Client: A valine flanked by acidic side chains marks this site on the divalent cation tolerance protein. What suits it?

Target: MPTVYITTPSTASDELARTLVEERLAACVNRVPCESVYRWNGEVHDDEETILLAKTTADRYDDLVARVVELHPYDVPCIERFDESHVLGEYADWVENEVR

Starting minibinder: GFEEEVRAMSDSEKVRLAVEYILRVKRVKRLREEYGPEAVPEEYEELKAEVEAFVKIVREIKEERPLTETVLRLVETLAEAFQ

Predicted complex (target, then binder):
């Protein structure tokens, strides 16, 4: 059951998070404000962003990534997959049921 | 060849390849916005040819069997990319 780590401009985070849940691509999305430093087009930027932690299943993962790429304002969005070594069984069942 | 490879892909594999094409299209369009409409001519023409072939093949498969909504949506996005 993967957790998907996505960073996004804070202005886009609400629509993206809600769309993933509404379309049953994720059971839930945690939104965490963060400060980021990154290089883009040869310059170093300091910006306020939002981390999205989306709880989904292996079966829905590729559809989730496609949808994030379609909606994400960046050309190359940060999308990373973490595979948990363990998930509480009842929580995993809930996640599976919510992304059907 | 390329057609045989695409036909052998699962729907999930088609989605992954389509996402790779979308990201490459975004990059080429950004470069042309920044450096002018003739920037990266070899990359642009190669990408255009690959995308057009991919779209054509997937549309032929659609006539033969059902494809997932995600595959179809991404193919339509790619079909419009070079208009």

Consultant: That valine is target V69, and the binder meets the site with helices 2 and 4. Every structure and outcome here is computed, with no binding measured. Each round makes swaps in the baseline, the best binder so far.

Client: Binder I22 grazes target V69, binder E34 has no steady contact, and binder R73 salt-bridges target E70 near target R67. With I22F, E34D and R73E, would you expect a stronger or weaker binder?

Consultant: Far weaker, as predicted, with no reliable pose. R73E plausibly turns attraction to target E70 into repulsion, though the swaps aren't separated.

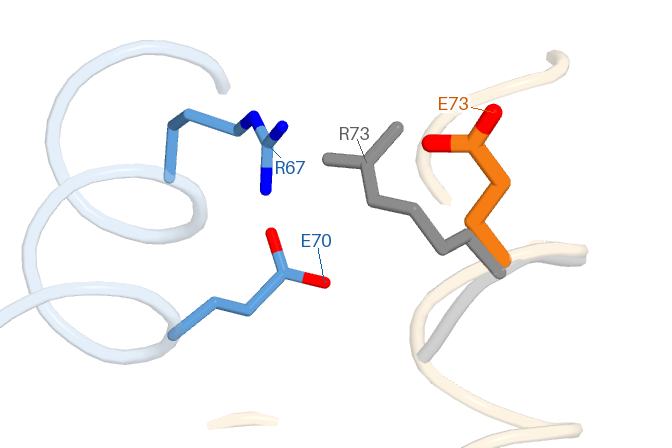
R73E laid onto the baseline pose, with the old side chain gray, the new one orange, and target R67 and E70 blue. The close-ups each come from a single predicted structure, whose polar contacts are dashed; some don't hold up in repeat predictions, and the text doesn't count them.

Client: Binder L23 rests on target V69. Is L23I predicted to strengthen or weaken binding?

Consultant: Neither; predicted binding stays about the same, so the baseline stands. Isoleucine also covers that valine, apparently doing the same hydrophobic job.

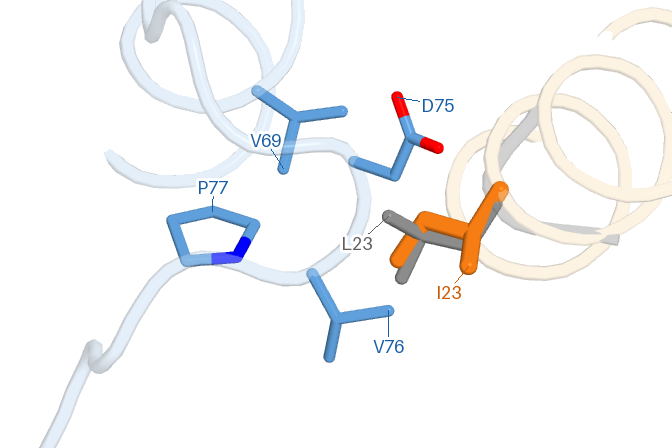
L23I beside target V69, D75, V76 and P77.

Client: Binder V19 sits against target A66 and V69, while binder I22 only brushes the latter. Is the V19T, I22L variant expected to bind worse?

Consultant: No, better by prediction, and both swaps are kept. Binder T19 touches just target V69, binder L22 lies against target V69 and E70, and binder K26 gains a hydrogen bond to target Y74's backbone. Leucine may seat helix 2 more snugly, but neither swap earns sole credit.

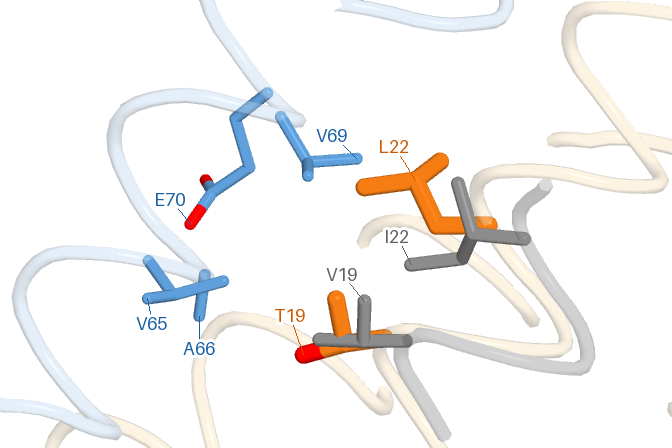
V19T and I22L with target V65, A66, V69 and E70.

Client: Binder T19 touches target V69. Binder K26 hydrogen-bonds to the backbone of target V69, H72 and Y74 and leans on target D75. Tell me whether T19F with K26V affects binding.

Consultant: It seems to: predicted binding weakens sharply, and no convincing complex forms. Valine can't donate lysine's hydrogen bonds, and phenylalanine may crowd the target helix.

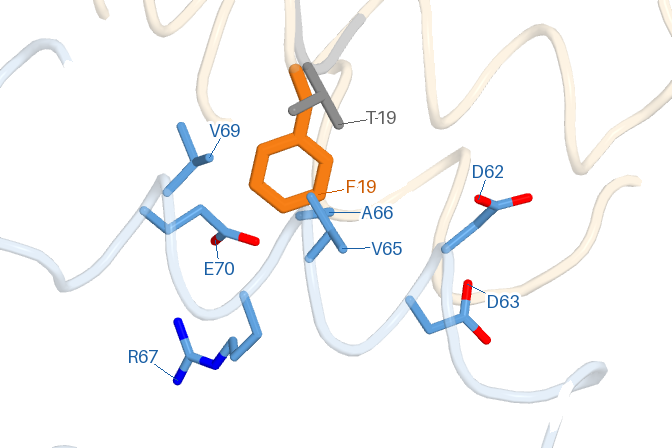
T19F overlaid on the baseline pose, near target V65, A66, V69 and E70.

Client: Binder F2, in helix 1, has no steady contact; binder V15 and L23 touch target D62 and V69 respectively. Quick check on F2L, V15I and L23I: gain, loss, or wash?

Consultant: A predicted gain, and all three join the baseline. Their partners are unchanged, so contacts don't explain it. L23I alone is neutral on the starting design, which tentatively points to the other swaps or the combination.

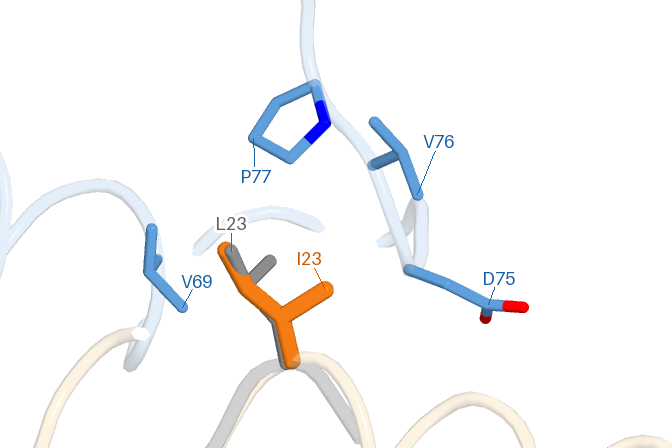
L23I with target V69, D75, V76 and P77.

Client: Binder S10 lies in a loop, without a regular target partner. Would you call S10N a stronger or weaker binder?

Consultant: Neither; it's modelled as comparable and isn't kept. Asparagine finds no partner either, which is probably why.

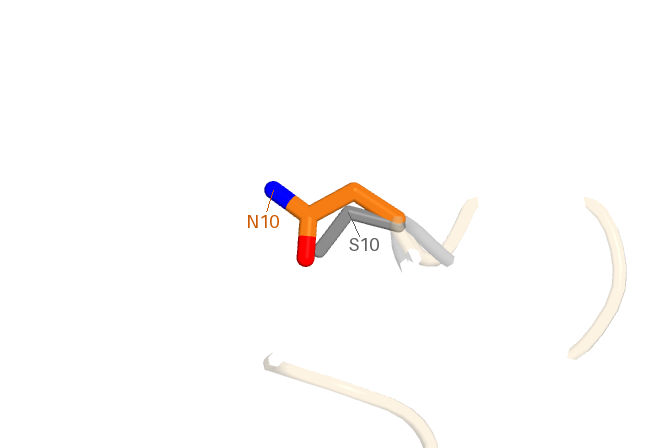
S10N, with no target residue close enough to draw.

Client: Binder I23 meets target V69, and binder L74, on helix 4, lies against target A66 and E70. Is I23W with L74F predicted to strengthen or weaken binding?

Consultant: Predicted to weaken it greatly, leaving no dependable placement. Either aromatic ring may be too bulky where the helices meet closely.

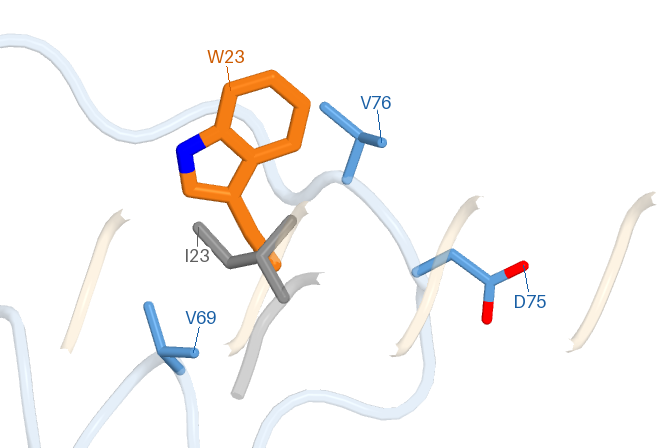
I23W near target V69, D75 and V76.

Client: Binder E60 in helix 3 and T68 in a loop make no lasting target contact. Is the E60A, T68S variant expected to bind worse?

Consultant: No, it's computed to bind better, and becomes the baseline. Neither new residue engages the target, but binder S12 gains a hydrogen bond to target D62. A subtle shift in seating is possible, though the cause is unclear.

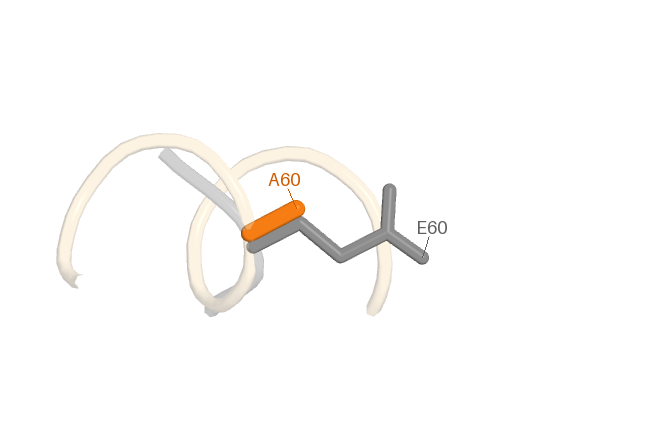
E60A, with no target residue within drawing range.

Client: Binder R16 presses against and salt-bridges target D62; binder L74 covers target A66 and E70. Tell me whether R16H with L74R affects binding.

Consultant: It seems to: modelled binding falls steeply, with no trustworthy pose. Histidine is shorter and mostly neutral, so it probably loses the bridge, while arginine may bury a charge against target A66.

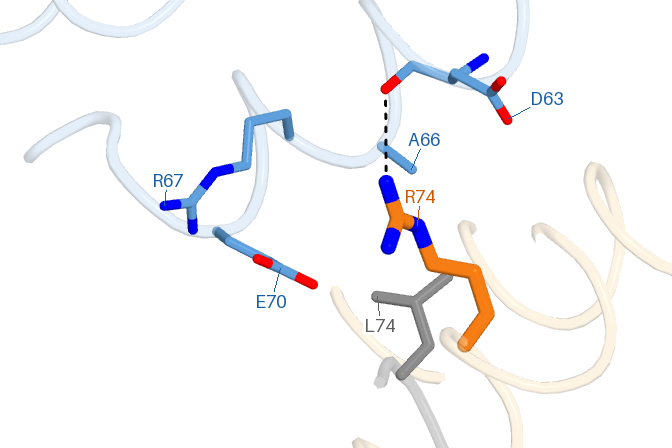
L74R with target D63, A66, R67 and E70.

Client: Binder T19 contacts target V69, and binder T70 nestles against target D63 with a hydrogen bond. T19Y with T70K: gain, loss, or wash?

Consultant: A large predicted loss, and the binder finds no settled position. Both swaps replace a compact threonine with something much longer, so crowding is a reasonable suspicion.

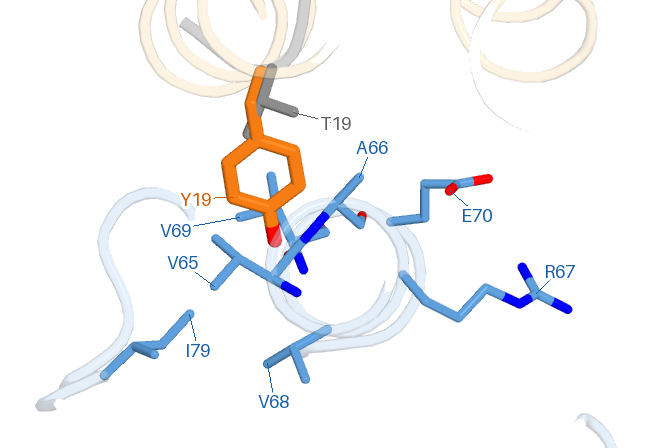
T19Y superimposed on the baseline pose, near target V65, A66, V69 and I79.

Client: Binder S10 still has no steady contact. On this baseline, would S10N make a stronger or weaker binder?

Consultant: Neither; the prediction is again comparable, and serine stays. The asparagine still seems to lie outside the interface.

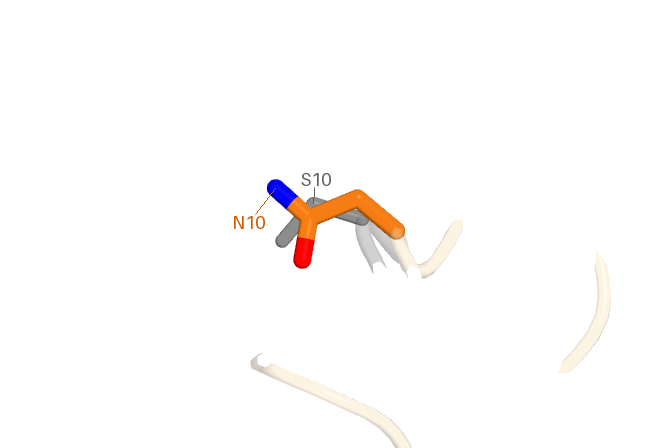
S10N, with no target residue near enough to show.

Client: Binder Y35, far along helix 2, holds no stable target contact. Is Y35Q predicted to strengthen or weaken binding?

Consultant: Neither; predicted binding is about level, so tyrosine remains. Glutamine has no steady partner either. Binder R30 picks up a contact with target W40, apparently to little effect.

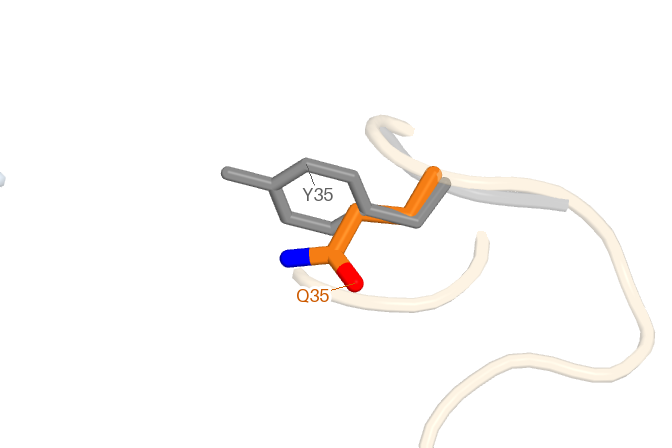
Y35Q, with no target residue close enough to appear.

Client: Binder S12 and T70 hydrogen-bond to target D62 and D63 respectively, and binder T19 touches target V69. Is the S12K, T19L, T70R variant expected to bind worse?

Consultant: Yes, far worse in the prediction, with no credible pose. Positive charges look attractive beside aspartates, but all three swaps enlarge small residues, and fit may matter more here.

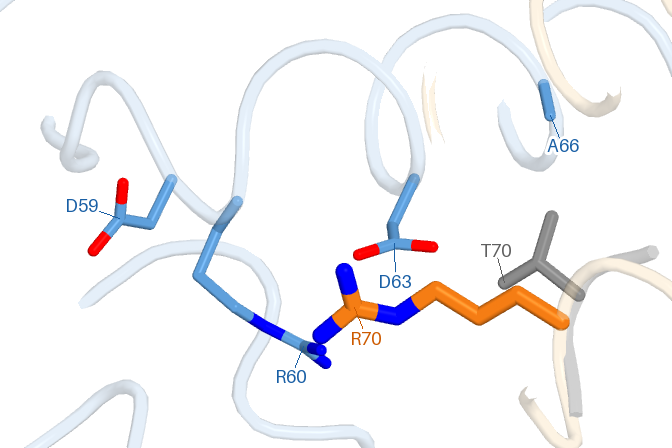
T70R laid onto the baseline pose, with target D59, R60, D63 and A66.

Client: Binder K26 bonds to the target backbone and rests on target D75; binder P37, in a loop, has no steady partner. Tell me whether K26R with P37K affects binding.

Consultant: It seems to: predicted binding weakens. Arginine keeps the backbone bonds to target V69, H72 and Y74 but loses the contact with target D75. Its broader tip may fit less well, or losing proline may loosen the binder's loop.

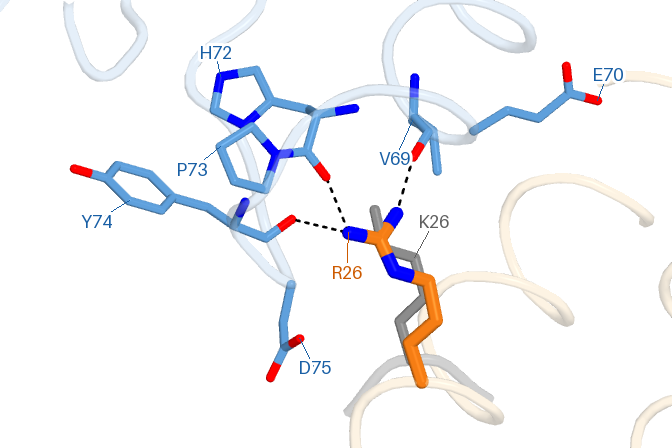
K26R among target V69, H72, Y74 and D75.

Client: Binder R16 and R30 salt-bridge target D62 and D75 respectively. Quick check on R16Q with R30L: gain, loss, or wash?

Consultant: A predicted loss. Glutamine only skims target D62, and leucine touches target D75 without pairing its charge. The bridges at opposite ends of the site probably matter, though their shares can't be separated.

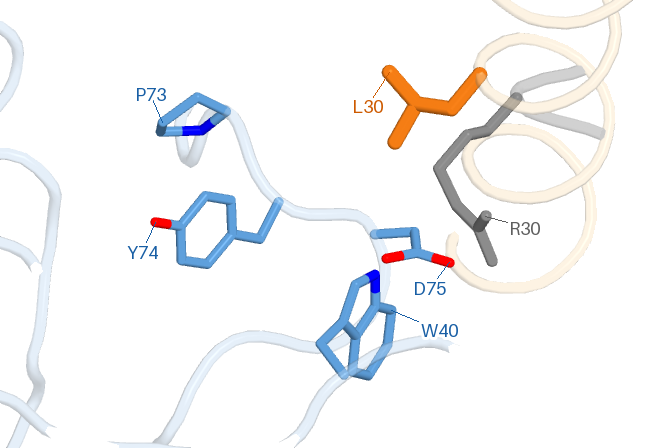
R30L beside target W40, P73, Y74 and D75.

Client: Binder R27, on helix 2, hardly reaches target D75. If R27S were made, would you call the result stronger or weaker?

Consultant: Stronger, by prediction, and it's carried forward. Serine tucks against target D75 and hydrogen-bonds to it. A short hydroxyl in the right place seems worth more than a long, loosely engaged charge.

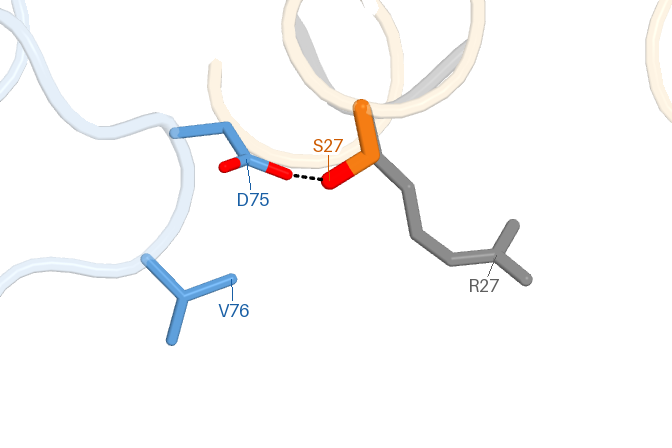
R27S with target D75 and V76.

Client: Binder R16 bridges to target D62, binder K26 holds the target backbone, and binder T70 bonds to target D63. Are R16Y, K26N and T70Y together predicted to strengthen or weaken binding?

Consultant: Predicted to weaken it severely, with no well-defined complex. Asparagine is probably too short to replace lysine, and the tyrosines may disrupt the polar pairings.

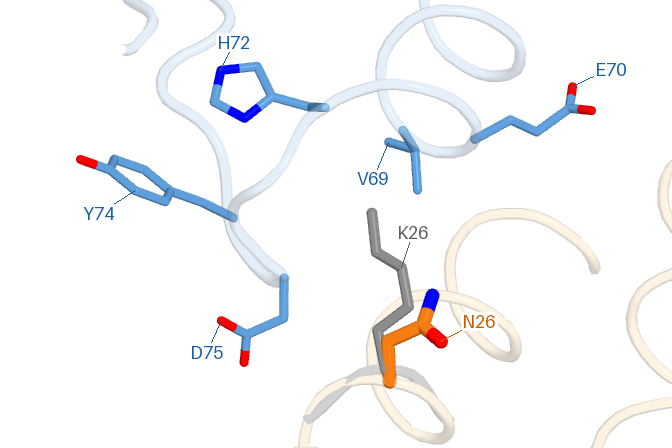
K26N overlaid on the baseline pose, with target V69, H72, Y74 and D75.

Client: Which design comes out best?

Consultant: The one carrying F2L, V15I, V19T, I22L, L23I, R27S, E60A and T68S. It's predicted to bind far better than the start, with a confidently modelled interface.

Its sequence: GLEEEVRAMSDSEKIRLATEYLIRVKSVKRLREEYGPEAVPEEYEELKAEVEAFVKIVRAIKEERPLSETVLRLVETLAEAFQ

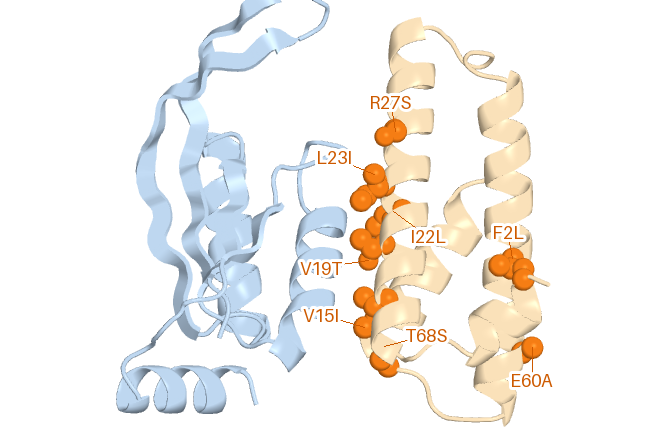
The final complex, with the target pale blue, the binder pale orange, and side chains differing from the start as orange spheres.

Client: So what does this target want from a binder?

Consultant: The predictions favor modestly sized side chains around target V69, supplied by binder T19, L22 and I23, with binder L74 against target A66 and E70. They favor lysine at binder position 26 to reach the target's backbone, and binder arginines 16, 30 and 73 to pair with target D62, D75 and E70 respectively. Small hydroxyl residues suit the close approaches: binder S12, S27 and T70 bond to target D62, D75 and D63, while binder I15 also rests on target D62.

They disfavor removing or reversing those positive charges, aromatics at binder positions 22 and 23, and larger residues at binder positions 12, 19, 70 and 74. Those warnings all come from combined swaps, so the blame on any single position remains an inference.